A helical protein surface rich in glutamate and lysine poses an awkward problem for a binder. Charged side chains are already well served by water, so whatever covers them must repay the loss through salt bridges, hydrogen bonds or close packing. Here the surface belongs to a TPM domain-containing protein from Alcaligenaceae, and the binder is a nanobody. The structures and the direction of each binding change are computed, and none is confirmed by measurement.

Target: MAGNKLINSLGITQLSGVLIKRKYFNDRAVAELESYIRESETKHKAELVVAIETLPPSGQTLSQERALEVFGRLRVWDTPLNSGVLLYINLSVRTIEIIADRGIEVSNASWQSVCSGISTHFAQKQYMIGLKKGIEEITELLAENHMEDIENPEENRLSNKPHFL

Starting nanobody: EVQLQESGGGLVQAGGSLRLSCAASGRTSRVSSYGWFRQAPGKEREFVAEIFLRLGGTYYADSVKGRFTISRDNAKNTVYLQMNSLKPEDTAVYYCAATDLYSHPYTYWGQGTQVTVSS

Modelled complex:
Amino acid sequence: MAGNKLINSLGITQLSGVLIKRKYFNDRAVAELESYIRESETKHKAELVVAIETLPPSGQTLSQERALEVFGRLRVWDTPLNSGVLLYINLSVRTIEIIADRGIEVSNASWQSVCSGISTHFAQKQYMIGLKKGIEEITELLAENHMEDIENPEENRLSNKPHFL
Amino acid sequence: EVQLQESGGGLVQAGGSLRLSCAASGRTSRVSSYGWFRQAPGKEREFVAEIFLRLGGTYYADSVKGRFTISRDNAKNTVYLQMNSLKPEDTAVYYCAATDLYSHPYTYWGQGTQVTVSS
């Protein structure tokens, strides 16, 4: 009984993330996310990276731990003003993390509020709505905290495409 | 510290249209988004539409998508909900809400305006 539950749970979890990606993140949706990220970066000096992972985390890896690893791997730290921000999503376990570099003056409470809002939409299977509203909210926080960078997109060092891991 | 005043509700026949307005006043500079919610008798309040001010993104509940349009007049601090192809199921009190992102989502609420759709 326990072995079958574990096998089915792992298989269901892997399929869940892949199925969510296939159903909700078609080429049009991905292009829409990229447009949101690009437009966001016209409003602030930060560089916003969105990473979406479809497979469950391995072993006992905590979501924040994985998000920090992704932050490093995608070189979100590699900005002239220490102004990279990662929005990390795991679709299979529905975790959301925001990791901001040292040059970003936004409180952890504000980031947690954004993550909570995204989580609420994910609980209703509103994945694209949650992500787009999350990007809106991140943009507002960045713009209001002296990260506004209107008319300076040429300094973008990180990709505007969402990263599917 | 933000006041919201809805108007434009009323009685309309099914298939008709109404346009709701929400006039915002007070300390609106911190508002990140405006939204519309509705509550039918005996039901929980439900999300209808939202517009974000910085990127201009608009978001709709599935039940109204393609029929309702949210928009904003920046100069008048007024948010609109254009409701087309109305159905009896759209009958509800409609509320305007505003978000101060440094506080919590949907921080401020209006008093509501009644929309009644007759068959």
């Amino acid at each position: 009984m326990a072995g079958n539950k574990l096998i089915n749970s792992l298989g269901i979890t892997q399929l869940s993330g892949v199925l969510i990606k296939r159903k909700y993140f078609n080429d049009r949706a991905v292009a829409e996310l990229e447009s949101y990220i690009r437009e966001s970066e016209t409003k602030h000096k930060a560089e916003l990276v969105v990473a979406i992972e479809t497979l469950p985390p391995s072993g006992q890896t905590l979501s924040q731990e994985r998000a920090l690893e992704v932050f490093g791997r995608l070189r979100v730290w590699d900005t002239p003003l220490n102004s990279g921000v990662l929005l990390y999503i795991n679709l299979s376990v529905r975790t959301i993390e925001i990791i901001a570099d040292r040059g970003i003056e936004v409180s952890n409470a504000s980031w947690q509020s954004v993550c909570s809002g995204i989580s609420t939409h994910f609980a209703q299977k509103q994945y694209m709505i949650g992500l787009k509203k999350g990007i809106e909210e991140i943009t507002e926080l960045l713009a209001e905290n002296h990260m506004e960078d209107i008319e300076n997109p040429e300094e973008n060092r990180l990709s505007n495409k969402p990263h599917f891991l | 510290e933000v006041q919201l005043q809805e108007s434009g509700g009323g009685l309309v026949q099914a298939g008709g249209s109404l346009r709701l307005s929400c006039a915002a006043s007070g300390r609106t500079s911190r508002v990140s988004s405006y939204g519309w919610f509705r509550q039918a008798p005996g039901k929980e309040r439900e999300f209808v539409a939202e517009i974000f001010l910085r990127l201009g993104g608009t978001y709709y509940a599935d039940s109204v998508k393609g029929r309702f349009t949210i928009s904003r007049d920046n100069a008048k601090n007024t948010v609109y909900l254009q409701m087309n192809s109305l159905k009896p199921e759209d009958t509800a009190v409609y509320y305007c809400a505003a978000t101060d992102l440094y506080s919590h989502p949907y921080t401020y609420w209006g008093q509501g305006t009644q929309v009644t759709v007759s068959s």

Numbering is sequential along each chain, with no antibody scheme. The nanobody, which carries all the changes, begins as the working design. Its CDR2 loop lies across the target's Y36 to K43 and I129 to A143, with CDR1 and CDR3 alongside.

Carrying S29D+R54S+Y102L, the first candidate is predicted to bind far more weakly than the working design. Serine 54 in CDR2 hydrogen-bonds to target E136 but loses arginine's salt bridge to E140. Leucine 102 in CDR3 gives up a hydrogen bond to target N145, and aspartate 29 in CDR1 finds no steady partner. Removing positive charge and adding negative charge probably suits this acidic patch poorly.

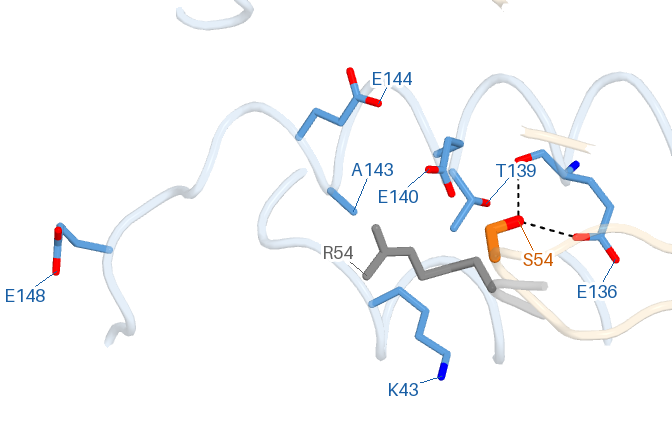
R54S near target E136 and E140, with the old side chain gray, the new one orange and target residues blue. Here and below, any dashes link polar atoms that lie close in one sampled model; the text counts only contacts that most of the models share.

G57S, in CDR2, seems to hurt predicted binding severely. The glycine backbone hydrogen-bonds to target E136, whereas the serine candidate has no reliable modelled placement. This close approach may favor glycine's small size or flexibility.

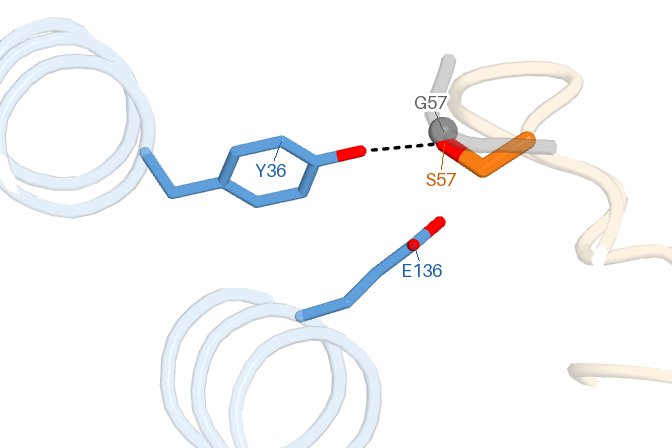
G57S beside target Y36 and E136.

The binder bearing S32G+G57K+Y106D is expected to stick far worse than the working design. Originally S32 in CDR1 rests against target E140, and Y106 in CDR3 grazes K133. The new complex is too uncertain to read, although replacing G57 is again a suspect.

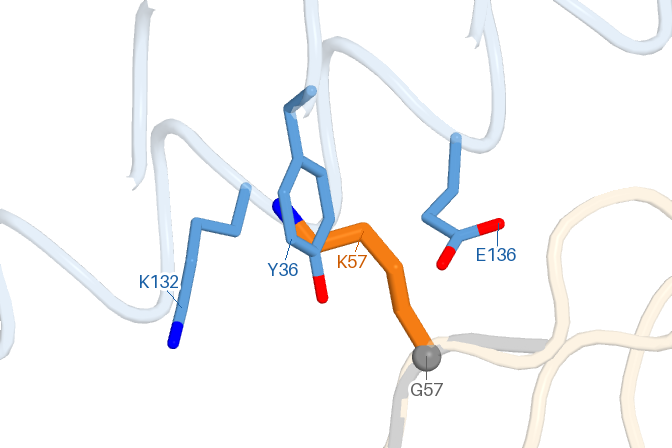
G57K, laid onto the earlier pose, near target Y36, K132 and E136.

With R54K+L55F+Y102G, predicted binding is impaired. Lysine 54 keeps its charge but loses the salt bridge to target E140. L55 nestles between two helices, and phenylalanine there keeps target K43, E136 and T139 while losing Y36, E39 and S40. Glycine 102 trades target L141 and N145 for a backbone bond to S113. The whole binder shifts, perhaps because a rigid ring fits that groove poorly.

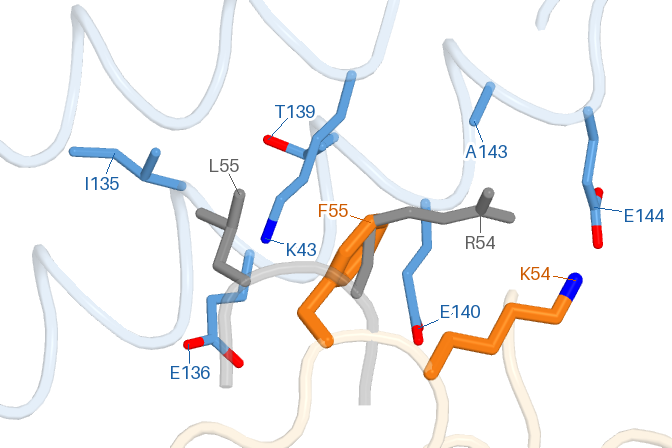
L55F and R54K among target K43, E136, T139 and E140.

E50Y+L55R+Y106F appears very damaging to computed binding. It removes the binder's E50 salt bridge to target K133, puts a charge in place of the well-packed leucine, and trims a hydroxyl from marginal Y106. No dependable arrangement emerges, and either of the first two changes could be responsible.

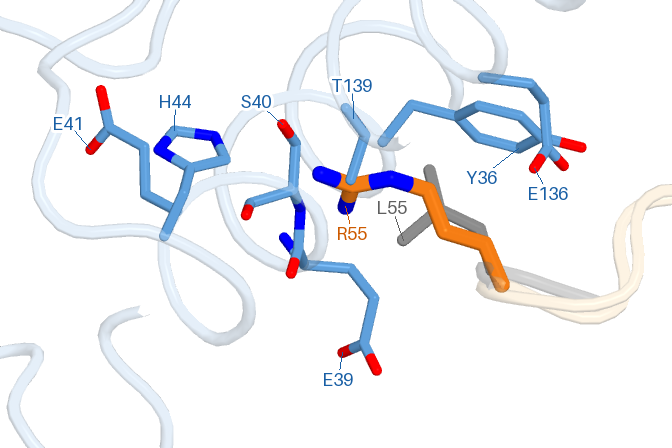
L55R, laid onto the earlier pose, near target Y36, E39, S40 and T139.

The candidate bearing Y59F+L101Y is predicted to hold the target better, and becomes the working design. Phenylalanine 59 in CDR2 gives up the hydrogen bond to target Y36 and contact with I129, lying against K132, K133 and E136, whose carbon stems can accommodate a ring. Tyrosine 101 in CDR3 keeps target E140 and exchanges E137 and L141 for E144. The backbones of binder L53 and R54 also gain hydrogen bonds to E140. Neither change can be credited alone.

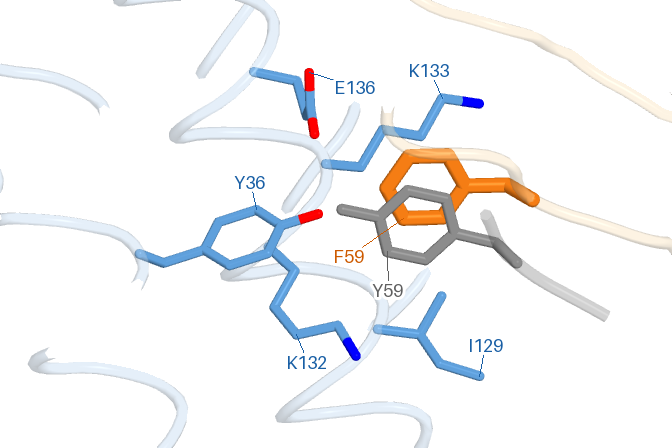
Y59F among target Y36, K132, K133 and E136.

Carrying F59Y+T99S+Y101L, the binder is greatly impaired in predicted binding. The two reversions recover their contacts with target Y36, I129, E137 and L141, and serine 99 in CDR3 gains a hydrogen bond to K133. However, binder L53 and S32 lose hold of target E140. An added hydrogen bond may count for little when neighboring contacts slip.

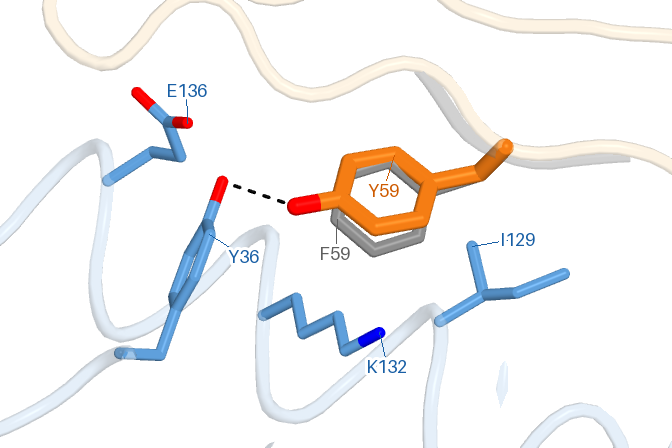
F59Y, with the old binder laid onto the new pose, near target Y36, I129 and K132.

P105R seems neutral for predicted binding and is not kept. This CDR3 proline only brushes target S113, and arginine finds no lasting partner, although its neighbors gain contacts. Positive charge alone appears insufficient.

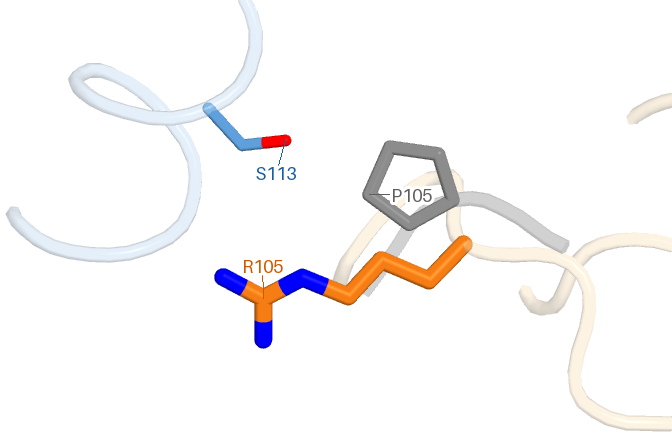
P105R near target S113.

The binder bearing S32T+L53S+G57A is expected to stick far worse than the working design. All three original residues touch target E140 or E136, the latter two through backbone hydrogen bonds. The candidate cannot be placed with confidence, so the cause is unresolved.

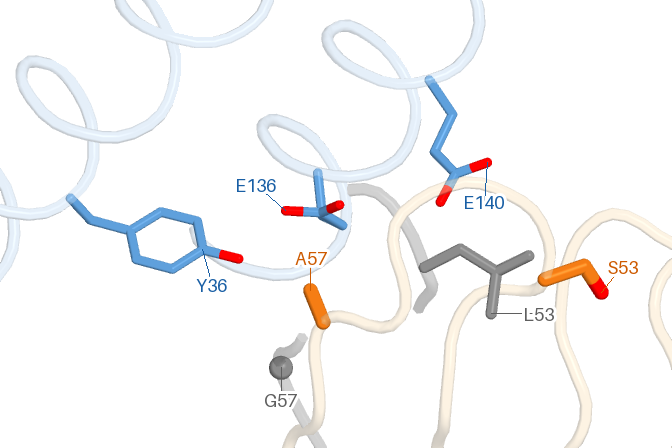
G57A and L53S near target Y36, E136 and E140.

With S33R alone, predicted binding improves, and the change is carried forward. Serine 33 in CDR1 has no steady contact, whereas arginine forms salt bridges with target E137 and E140. Binder R54 loses its own bridge to E140, and both it and L53 lose their backbone bonds there. The gain probably comes from a long cation reaching neighboring carboxylates.

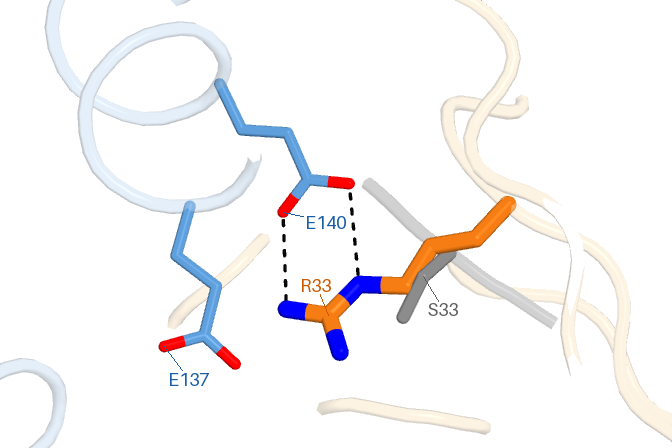
S33R beside target E137 and E140.

L55M+Y101L+H104Q seems to help predicted binding, giving a new working design. Flexible methionine keeps nearly all of leucine's packing between the helices, though it loses target K43 and a backbone bond to E136. Leucine 101 touches target E140 and L141 as well as E144, while CDR3 position 104 makes no steady contact before or after. Target E140 returns to binder L53 and R54, and R33 keeps only E137. The individual contributions cannot be separated.

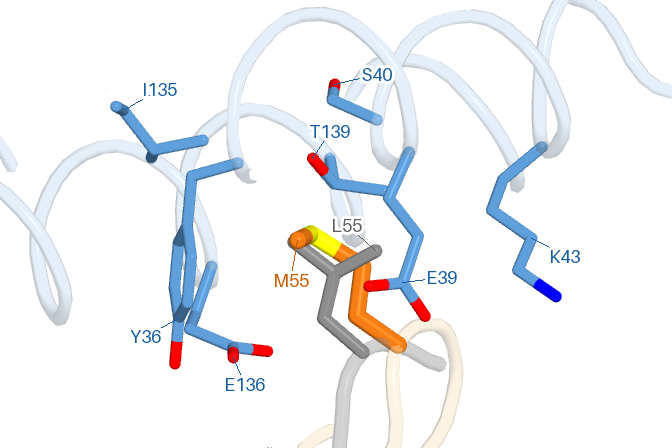
L55M among target Y36, E39, S40, I135, E136 and T139.

The candidate bearing L53V+G57S is predicted to stick less well than the working design. Serine 57 fits this time, keeping the backbone bond and adding hydrogen bonds to target Y36 and E136. Valine 53, however, loses the backbone bond to E140. The new polar contacts apparently fail to repay that loss or a disturbance of the loop.

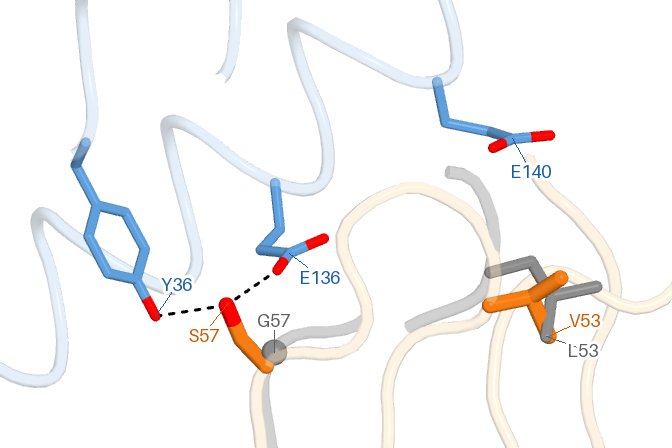
G57S and L53V near target Y36, E136 and E140.

Carrying R33W+L53F+G57S, the binder is severely impaired in computed binding. Tryptophan cannot replace the salt bridge to target E137, and both CDR2 changes alter residues whose backbones grip the target. With no trustworthy model of the complex, the blame cannot be divided.

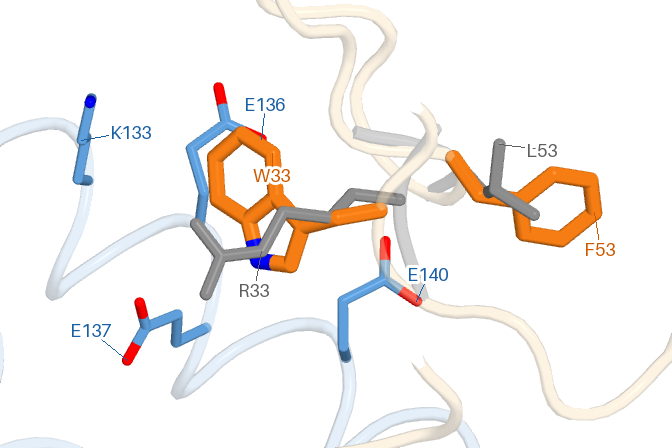
R33W and L53F, laid onto the earlier pose, near target K133, E137 and E140.

S29F+S32D seems to hurt predicted binding. The contacts hardly explain it, since position 29 still skims target E144 and position 32 still meets E140. Repulsion between the new aspartate and that glutamate is plausible.

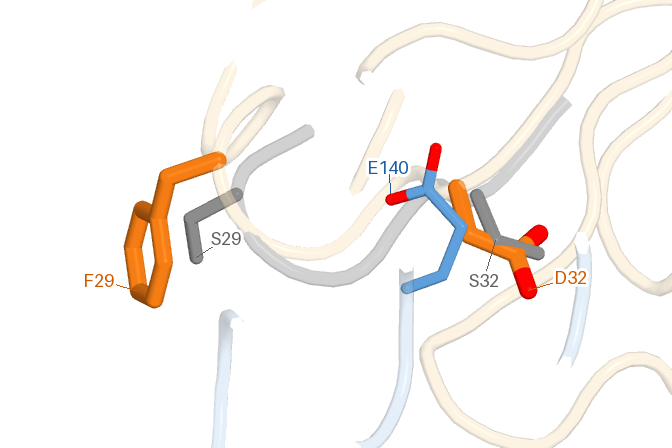
S32D and S29F with target E140.

The binder bearing V31A+S32Y+F52M is expected to stick far worse than the working design. Position 31 in CDR1 stays out of steady contact, tyrosine 32 still meets target E140, and methionine 52 in CDR2 still covers E136 and E137. Yet the binder shifts, and its R54 loses packing on E140 and a salt bridge to E144. The same partners apparently do not guarantee the same fit.

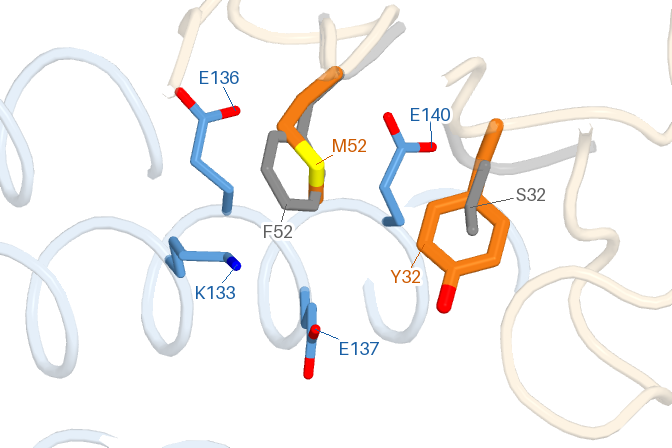
F52M and S32Y near target E136, E137 and E140.

The best design overall carries S33R+L55M+Y59F+H104Q, with L101 restored. It is predicted to bind far better than the starting nanobody, through a confidently modelled interface.

Final nanobody: EVQLQESGGGLVQAGGSLRLSCAASGRTSRVSRYGWFRQAPGKEREFVAEIFLRMGGTFYADSVKGRFTISRDNAKNTVYLQMNSLKPEDTAVYYCAATDLYSQPYTYWGQGTQVTVSS

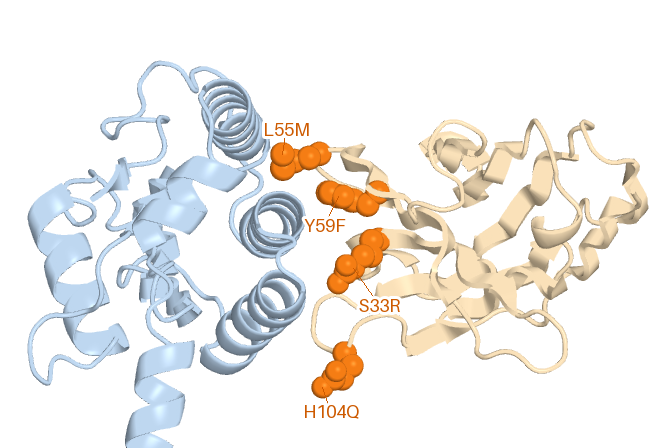
The final complex, with the target pale blue, the binder pale orange and side chains that differ from the start as orange spheres.

For this target, the predictions favor charges placed within reach of partners: binder R33 against target E137, R54 against E140 and E144, and E50 against K133. They favor nonpolar packing around those pairs, with methionine or leucine at binder position 55 between the helices, phenylalanine at 52 and 59 over the stems of charged residues, and L101 beside target L141. Binder L53 and G57 hold the target's E140 and E136 through their backbones, and small S32 sits against E140.

The clearest thing to avoid is replacing G57. Changes seen only in combination also caution against new acids in CDR1, a ring or charge at 55, and substitutes for S32, L53 or R54.